Scientist: The target is a phytocyanin domain-containing protein from malvids.

Target sequence: MRFTGSTRLVIMMVASLWGMSIANKDWGSGYNHTNWGWGWGWGPYHPPNQTQGPNKINVGGSENWHFGFNYTEWAFQNGPFYFNDTLVFKYDPPSNNTFPHSVYLLPNLWSFLTCDLRRAKMIASPTQGGGDGFHFVLNRWRPYYFACGERNGFHCKVGRMRFVVVPLFRWNH

Starting minibinder: DEEEERRLIEAMVPVLRLFLRRFRESGYPYGYFHFFDNGDTVLSLELRREGGRIVARVRARSAEIRAAAERVLRE

The two are predicted to dock like this:
Amino acid sequence: MRFTGSTRLVIMMVASLWGMSIANKDWGSGYNHTNWGWGWGWGPYHPPNQTQGPNKINVGGSENWHFGFNYTEWAFQNGPFYFNDTLVFKYDPPSNNTFPHSVYLLPNLWSFLTCDLRRAKMIASPTQGGGDGFHFVLNRWRPYYFACGERNGFHCKVGRMRFVVVPLFRWNH
Amino acid sequence: DEEEERRLIEAMVPVLRLFLRRFRESGYPYGYFHFFDNGDTVLSLELRREGGRIVARVRARSAEIRAAAERVLRE
């Protein structure tokens, strides 16, 4: 795949005021000021994933769930995600010198873009990221807005610990 | 609300047309498109190339949204 001078991987995060997006060859997304958004993609058929059923995906890959990694870009690069796939969030439990993490679901796009946690739901506490990690099954036909909830949104906004998933259904054989 | 739905369709259709043009030009066998309103899915579209034609799986929030999407698909 050839990149044609694209910085499309950051567009979901930066187009909020202009209502514009630049899609790459494989996938893209965007939104406008009035809370309308879109996402699309295309690519080769994924026979192994589609023949093997639901997958487990480690959020952040080898980076796990930590401050400062671009999870929105990671999700864009590693999508699409499918109904009944499991996301795994791994992060160290709190200790004397570690910064805690958590996992929240934000209720809508605007809360996601502003890291507004006031109506967010904690789905994993700071103590749930150890061992095999926190497992979340994508079992609803709707967007999921994930964020770290620590320091009242500081990890979400400054730490870049947020991403969107819109699950797809797999084609049956 | 019929007026809000009409405005939503008017916003969705140009983005959907752009996607379909780009997908057709890409030559890839698989495509998807989602349009959403404040966290709720309005339209979900999955495309697959089969035997030189495109097969579509359409899920829409309303019959009017489905009809608008299907009209664009036939273009």
């Amino acid at each position: 795949m050839r990149f044609t001078g694209s910085t499309r991987l950051v567009i979901m995060m930066v187009a909020s005021l202009w209502g514009m997006s630049i899609a790459n060859k494989d996938w893209g997304s965007g939104y406008n000021h009035t809370n309308w958004g879109w996402g699309w993609g295309w690519g080769p058929y994924h026979p192994p994933n589609q023949t093997q059923g639901p997958n487990k995906i480690n959020v952040g890959g080898s980076e796990n769930w930590h401050f400062g990694f671009n999870y929105t870009e990671w999700a864009f690069q590693n999508g699409p995600f499918y109904f009944n796939d499991t996301l795994v969030f791994k992060y160290d439990p709190p200790s004397n010198n570690t910064f805690p993490h958590s996992v929240y679901l934000l209720p809508n796009l605007w809360s996601f873009l502003t890291c507004d946690l006031r109506r967010a739901k904690m789905i994993a506490s700071p103590t749930q990221g150890g061992g095999d990690g926190f497992h979340f099954v994508l079992n609803r036909w709707r967007p999921y807005y994930f964020a770290c909830g620590e320091r009242n949104g500081f990890h979400c906004k400054v730490g870049r610990m947020r991403f969107v998933v819109v699950p797809l259904f797999r084609w049956n054989h | 609300d019929e007026e809000e739905e009409r405005r939503l369709i008017e916003a969705m259709v140009p983005v959907l047309r752009l996607f379909l043009r780009r997908f057709r030009e890409s030559g890839y066998p698989y495509g998807y498109f989602h349009f959403f309103d404040n966290g709720d899915t309005v339209l979900s579209l999955e495309l697959r190339r089969e035997g030189g034609r495109i097969v579509a799986r359409v899920r829409a929030r309303s019959a009017e949204i489905r009809a608008a999407a299907e009209r664009v698909l036939r273009e």

Colleague: Every structure and outcome here is computed, with a predicted interface score standing in for an experiment.

Scientist: What about changing the binder's phenylalanine 33 to proline and phenylalanine 35 to leucine?

Colleague: Both sit in the first strand, with contacts unknown because the starting design can't be placed reliably on the target. The mutant is inferior by the score. Its placement is also uncertain, though proline generally disrupts strand pairing. The starting design remains our template.

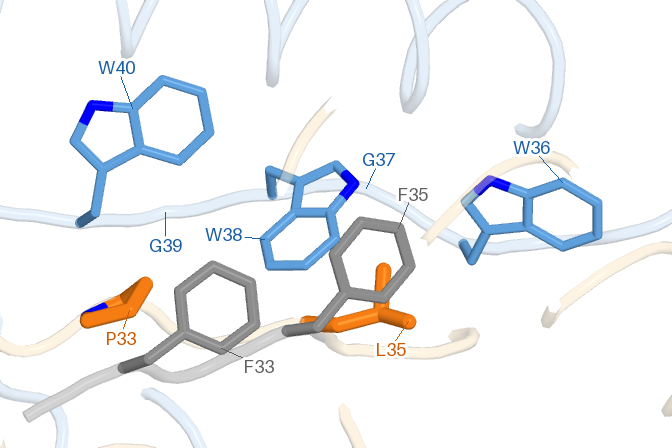
Phenylalanine 33 to proline and phenylalanine 35 to leucine near target Trp36 to Trp40, with old side chains gray, new ones orange and target residues blue. The close-ups each come from a single predicted structure, whose polar contacts are dashed; only those that persist from model to model count as bonds in the text.

Scientist: And leucine 18 to glutamate in the helix, with asparagine 38 to aspartate in a loop?

Colleague: Again, the old residues have no dependable contacts. Predicted affinity rises sharply, and this becomes the template. Glu18 rests against target Val14. Asp38 pairs backbones with target Asn35, touches Asn108 and hydrogen-bonds to Leu109 and Tyr145. That may anchor the loop, but neither mutation can take sole credit.

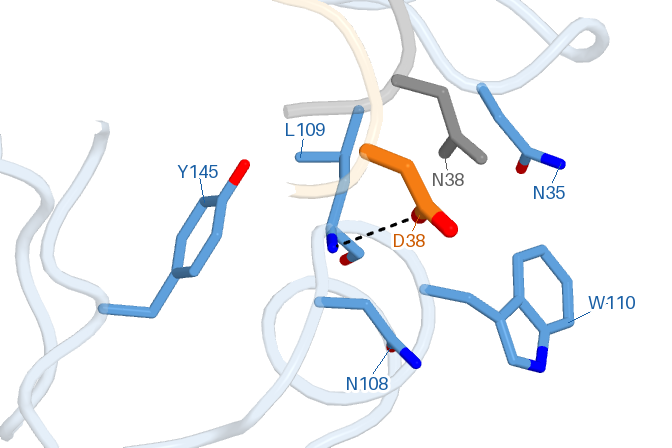
Asparagine 38 to aspartate, with target Asn35, Asn108, Leu109 and Tyr145.

Scientist: In the second strand, how about glutamate 46 to histidine and arginine 48 to glutamine?

Colleague: Glu46 hydrogen-bonds to target Tyr82 and Trp171, while Arg48 lies against target His46 and Trp171. The pair is predicted to be strongly deleterious. The binder shifts, and although both replacements form hydrogen bonds, position 46 loses its original ones. Glutamate's carboxylate may be especially suited to accepting from those two rings.

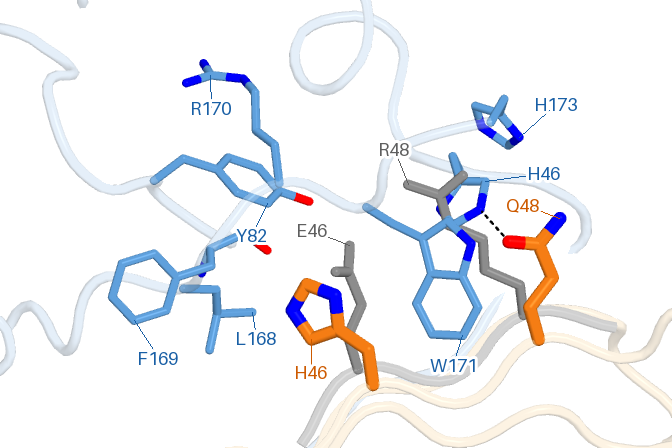
Glutamate 46 to histidine and arginine 48 to glutamine, with target His46, Tyr82 and Trp171.

Scientist: What happens with leucine 20 to lysine and histidine 34 to phenylalanine?

Colleague: Leu20 has no lasting target contact. His34, in the first strand, pairs backbones with target Gly39, hydrogen-bonds to Val166 and touches Leu168. This mutant is superior by the score and becomes the template. Phe34 keeps the pairing and nestles among target Trp38, Phe76 and Val166. A nonpolar ring plausibly suits that greasy patch, though Lys20, still away from the interface, could contribute.

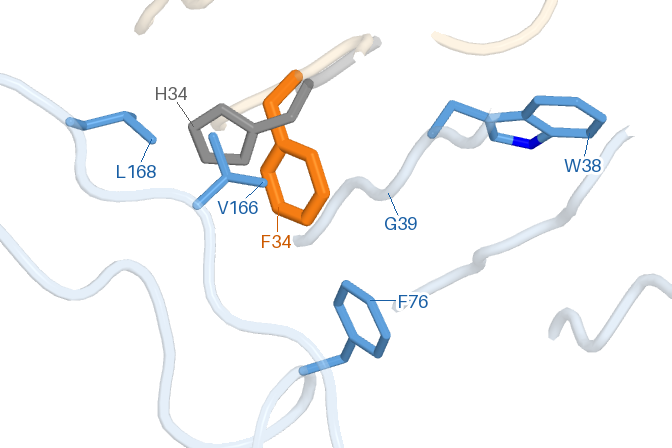
Histidine 34 to phenylalanine, with target Trp38, Gly39, Phe76 and Val166.

Scientist: Threonine 41 to tryptophan, with alanine 60 to methionine?

Colleague: Thr41, in the second strand, fits against target Trp141 and Val166 and hydrogen-bonds to Arg142's backbone. Ala60, in the third, grazes Trp141. Predicted affinity falls steeply. The binder moves, with its Trp41 meeting target Leu9 instead and Met60 still only grazing Trp141. The threonine's niche is probably too small for tryptophan.

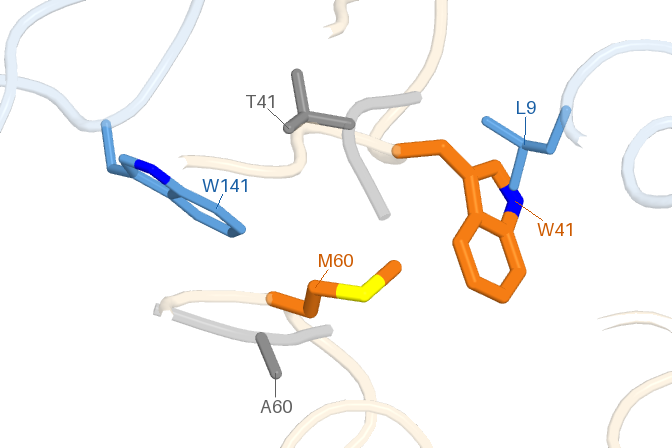
Threonine 41 to tryptophan and alanine 60 to methionine, with target Leu9 and Trp141 and the old binder overlaid on the new pose.

Scientist: Suppose we change phenylalanine 34 to isoleucine and phenylalanine 36 to tryptophan.

Colleague: Phe34 occupies that greasy patch. Phe36 pairs backbones with target Gly37, surrounded by Tyr31, Leu109, Pro143, Tyr145, Val164 and Val166. The combination is predicted to be neutral, so the template stays. Both backbone pairings survive, Ile34 touches target Val166 and Leu168, and the new tryptophan hydrogen-bonds to Tyr145. Both sites seem to accept other hydrophobic shapes.

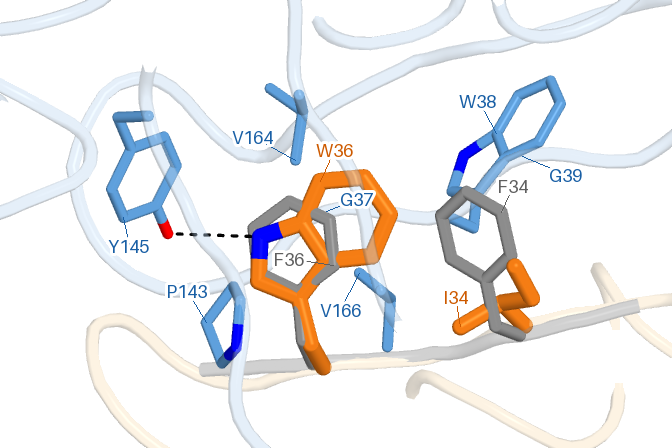
Phenylalanine 34 to isoleucine and phenylalanine 36 to tryptophan, with target Gly37, Gly39, Tyr145 and Val166.

Scientist: And leucine 8 to alanine with phenylalanine 36 to arginine?

Colleague: Leu8 leans from the helix onto target Trp36, and Phe36 fills the pocket I just described. By the score, the mutant is far inferior. It has no reliable placement. Burying a charge in that pocket is a likely cost, though the helix also loses hydrophobic bulk.

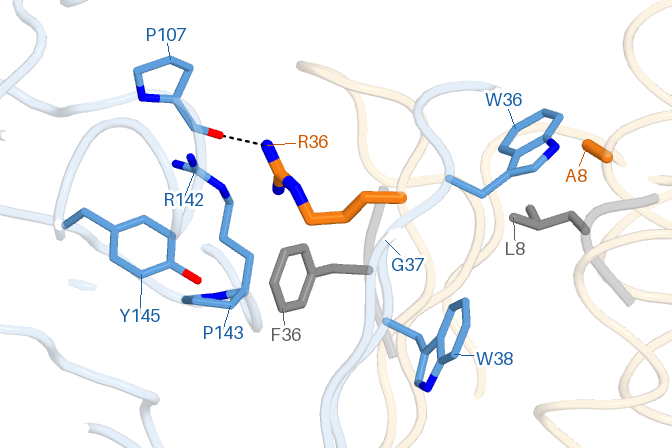
Leucine 8 to alanine and phenylalanine 36 to arginine, with target Trp36, Pro143 and Tyr145.

Scientist: What about leucine 43 to tyrosine and serine 44 to proline?

Colleague: In the second strand, Leu43 skims target Trp141, while Ser44 hydrogen-bonds to it and touches Leu168. There is a large fall in predicted affinity. Tyr43 finds no stable partner, Pro44 meets Trp141 without the hydrogen bond, and the binder's Tyr32 loses contacts with target Phe76 and Gly79. Proline may distort the sheet and disturb the neighboring strand.

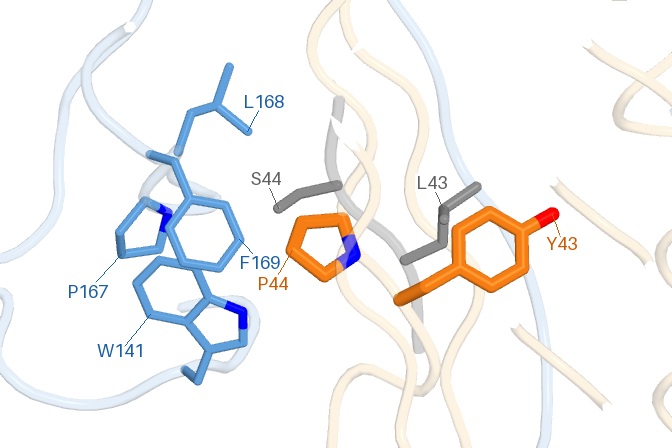
Leucine 43 to tyrosine and serine 44 to proline, with target Trp141 and Leu168.

Scientist: Tyrosine 30 to asparagine, together with arginine 48 to valine?

Colleague: Tyr30, in the first strand, pairs backbones with target Gly43, contacts His46, Pro47 and Pro80, and hydrogen-bonds to Tyr82. Arg48 rests on target Trp171. These mutations are predicted to be highly deleterious, leaving the binder's position uncertain. Shortening both side chains presumably strips too much surface from this end of the interface.

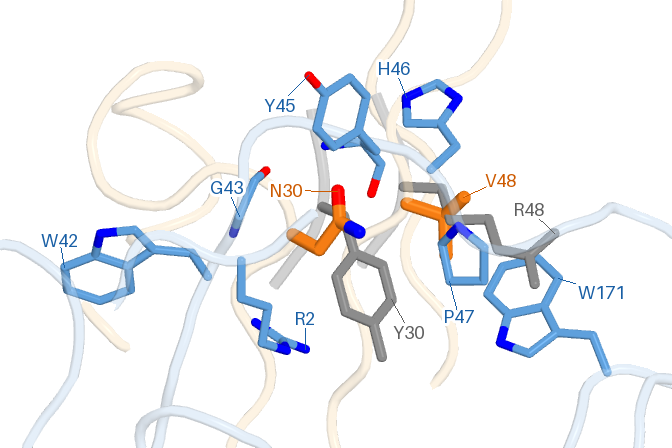
Tyrosine 30 to asparagine and arginine 48 to valine, overlaid on the earlier pose, with target Gly43, His46, Pro47 and Trp171.

Scientist: How does phenylalanine 36 to lysine fare with arginine 59 to alanine?

Colleague: Phe36 holds its pocket, and Arg59 reaches from the third strand to target Trp141 and Phe169. Predicted affinity falls a long way, and no trustworthy pose emerges. A charge in the pocket is again suspect, but losing Arg59's contacts could matter too.

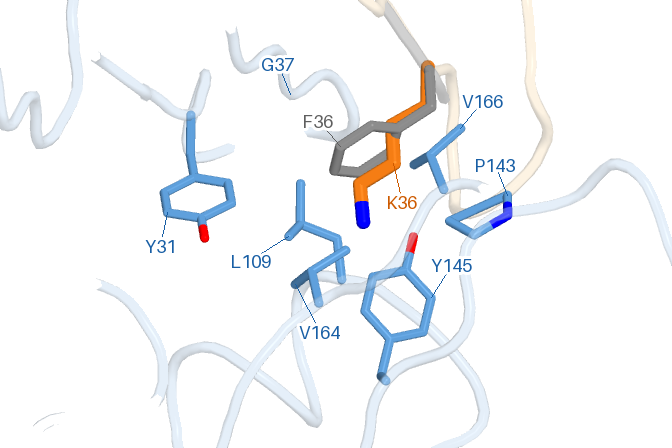
Phenylalanine 36 to lysine, overlaid on the earlier pose, with target Leu109, Pro143, Tyr145 and Val164.

Scientist: And glutamate 46 to leucine with arginine 61 to proline?

Colleague: Glu46 bridges target Tyr82 and Trp171, whereas Arg61, in a loop, just brushes Trp141. This one is inferior by the score. Pro61 has no consistent contact. Leu46 touches target Phe169 and Trp171 but cannot hydrogen-bond through its side chain, and the binder's Tyr30 loses its bond to Tyr82. As with histidine, the missing carboxylate may be responsible.

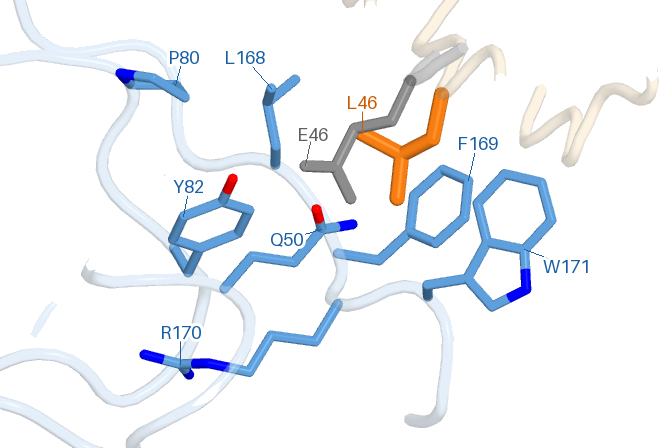
Glutamate 46 to leucine, with target Tyr82, Phe169 and Trp171.

Scientist: What of alanine 11 to arginine and serine 44 to glycine?

Colleague: Ala11, in the helix, sits against target Trp36, and Ser44 bonds to target Trp141. The prediction is strongly deleterious. Arg11 still touches Trp36, but Gly44 hardly reaches Trp141, and the binder's Tyr32 loses contacts with target Phe76, Gly79 and Pro80. Glycine, like proline, may unsettle the strand, although arginine could also crowd the helix face.

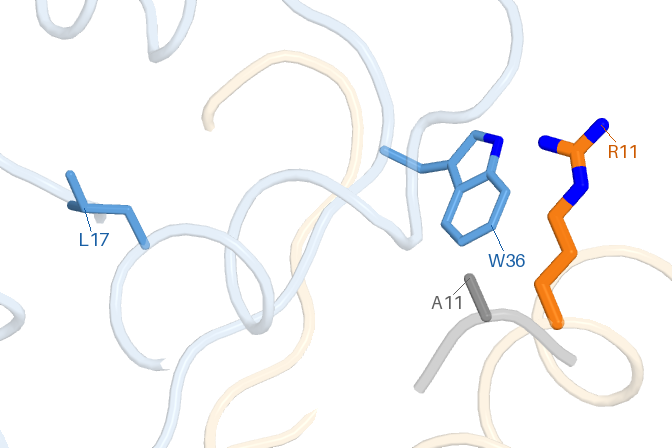
Alanine 11 to arginine, with target Leu17 and Trp36.

Scientist: Phenylalanine 34 to tyrosine, plus arginine 49 to asparagine?

Colleague: Phe34 lies among target Trp38, Phe76 and Val166, while Arg49, in the second strand, scarcely meets target His46. Predicted affinity is essentially unchanged, and we keep the template. Tyr34 reproduces the phenylalanine's contacts, suggesting room for a hydroxyl, and Asn49 stays clear of the target.

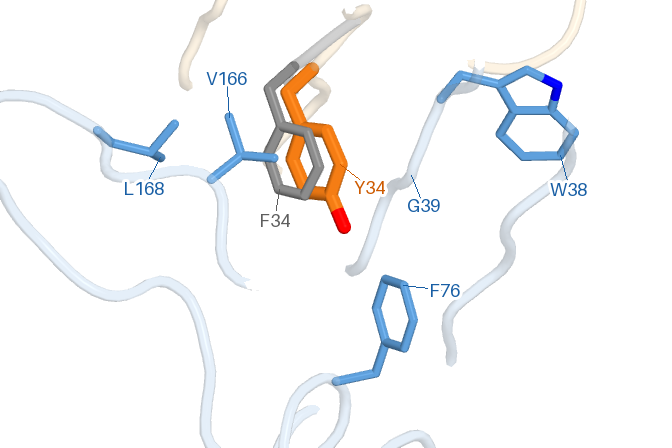
Phenylalanine 34 to tyrosine, with target Trp38, Gly39, Phe76 and Val166.

Scientist: How about phenylalanine 35 to serine and phenylalanine 36 to tyrosine?

Colleague: Phe35 lies against target Trp36 and Trp38, and its neighbor Phe36 occupies the pocket. The mutant is much inferior by the score. Tyr36 keeps most pocket contacts, but Ser35 trades both tryptophans for a hydrogen bond to target Gly37's backbone. Losing that aromatic cover is the likelier cause, though a cost from tyrosine's hydroxyl isn't excluded.

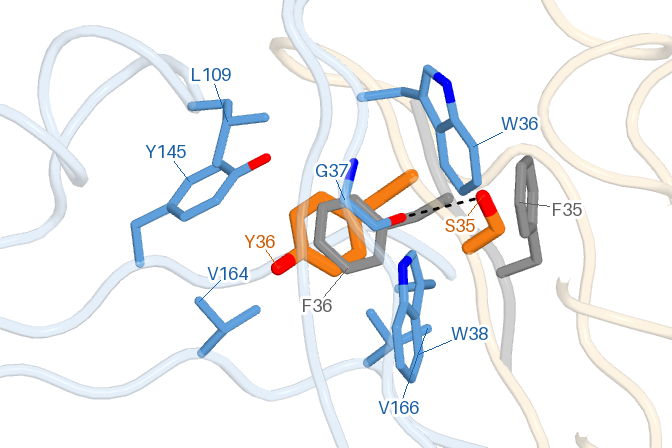
Phenylalanine 35 to serine and phenylalanine 36 to tyrosine, with target Trp36, Gly37, Trp38 and Tyr145.

Scientist: What if we revert aspartate 38 to asparagine and change arginine 57 to phenylalanine?

Colleague: Asp38 hydrogen-bonds to target Asn35, Leu109 and Tyr145, and Arg57, in the third strand, contacts target Trp171. The predicted effect is neutral, so neither mutation is kept. Despite a shifted pose, Asn38 retains those bonds and Phe57 still meets Trp171. The charge at 38 seems dispensable here, so the earlier gain may owe something to Glu18.

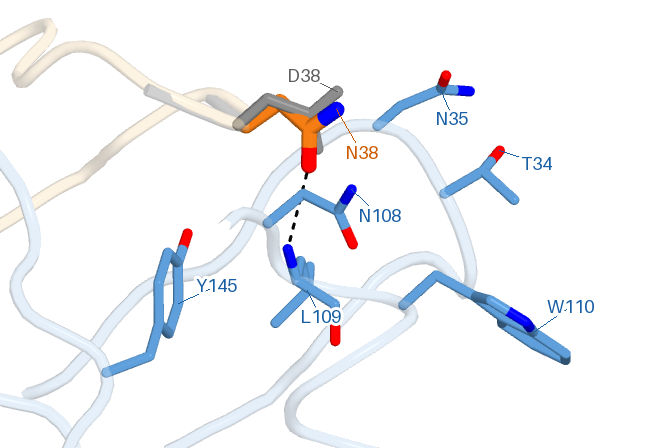
Aspartate 38 to asparagine, with target Asn35, Leu109 and Tyr145 and the old binder overlaid on the new pose.

Scientist: And tyrosine 32 to phenylalanine with arginine 57 to glutamine?

Colleague: Tyr32 pairs backbones with target Gly41, touches Trp40, Gly79 and Pro80, and hydrogen-bonds to Phe76's backbone. Arg57 rests on target Trp171. The mutant is level with the template by the score, and isn't adopted. Phe32 keeps the pairing and ring contacts, while Gln57 adds a bond to target Phe169's backbone. The ring at 32 appears more important than its hydroxyl.

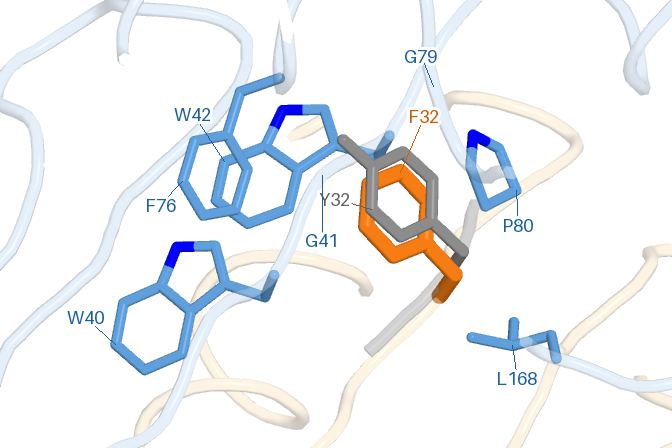
Tyrosine 32 to phenylalanine, with target Trp40, Gly41, Phe76 and Pro80.

Scientist: Valine 42 to isoleucine, with arginine 57 to serine?

Colleague: Val42, in the second strand, only grazes target Trp141, and Arg57 contacts target Trp171. The pair is predicted to be beneficial and becomes the template. Each replacement keeps the same partner, so local contacts don't explain the gain. The pose shifts, however, bringing the binder's Tyr30 against target Tyr45 and giving its Asp37 a backbone hydrogen bond to target Tyr145.

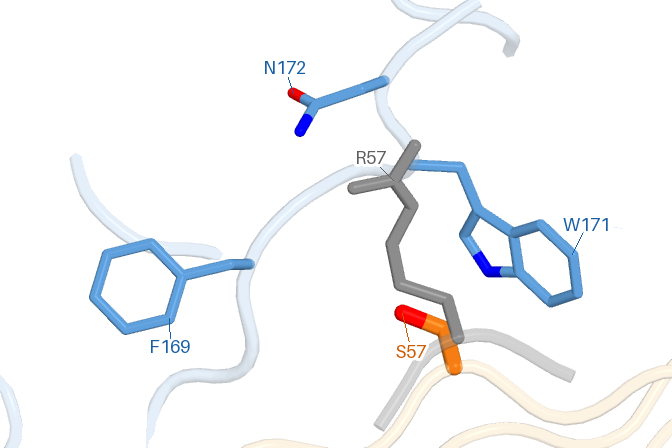
Arginine 57 to serine, with target Phe169 and Trp171.

Scientist: What about tyrosine 32 to lysine and aspartate 40 to glycine?

Colleague: Tyr32's ring sits among target Trp40, Gly79 and Pro80, while Asp40, in the second strand, brushes target Pro143. Predicted affinity falls markedly. Gly40 remains peripheral. Lys32 hydrogen-bonds to the backbones of target Ala75 and Asn78, but the pose moves and the binder's Phe33 and Phe34 lose target Trp38. Polar bonds seem a poor substitute for the ring, though glycine may also loosen the sheet.

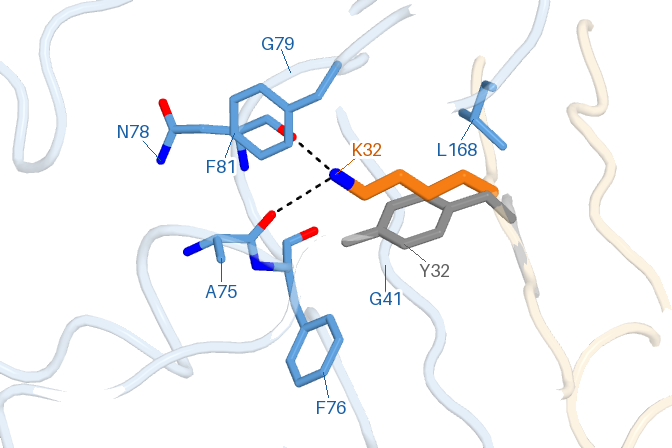
Tyrosine 32 to lysine, with target Gly41, Ala75, Phe76 and Asn78.

Scientist: Which design is best overall?

Colleague: The template carrying Glu18, Lys20, Phe34, Asp38, Ile42 and Ser57 is far superior to the start by the score, with a confidently predicted interface.

Its sequence is: DEEEERRLIEAMVPVLREFKRRFRESGYPYGYFFFFDDGDTILSLELRREGGRIVASVRARSAEIRAAAERVLRE

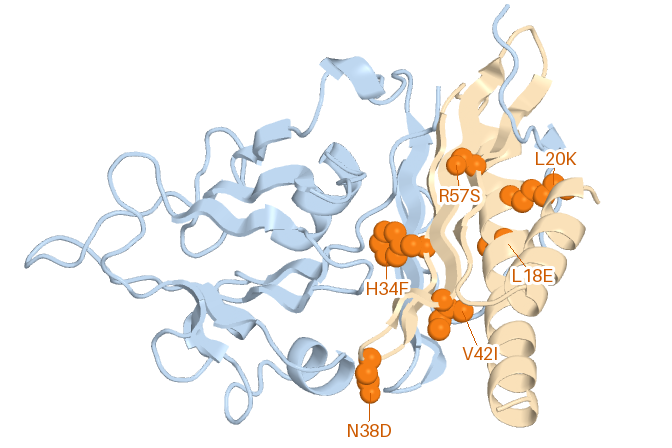
The final complex, with the target pale blue, the binder pale orange and side chains that differ from the start as orange spheres.

Scientist: So what does this target want from a binder?

Colleague: The predictions favor a strand whose positions 30, 32, 34 and 36 pair backbones with target Gly43, Gly41, Gly39 and Gly37. They favor aromatic rings at 30 and 32 and large hydrophobic side chains at 34 and 36. The binder's Phe33, Phe35 and helix face, including Leu8, Val15, Phe19 and Phe23, cover the target's tryptophans at 36, 38, 40 and 42.

Around that core, the favored binder has aspartate or asparagine at 38, a compact threonine at 41, serine at 44, and glutamate at 46 to bridge target Tyr82 and Trp171. Its arginines at 48 and 59 lie on target aromatic rings, while position 57 is permissive.

Because the mutations come in pairs, individual preferences remain inferences. Still, the predictions argue against positive charges at 32 or 36, shrinking the rings at 30 or 35, bulk at 41, and proline or glycine within the strands.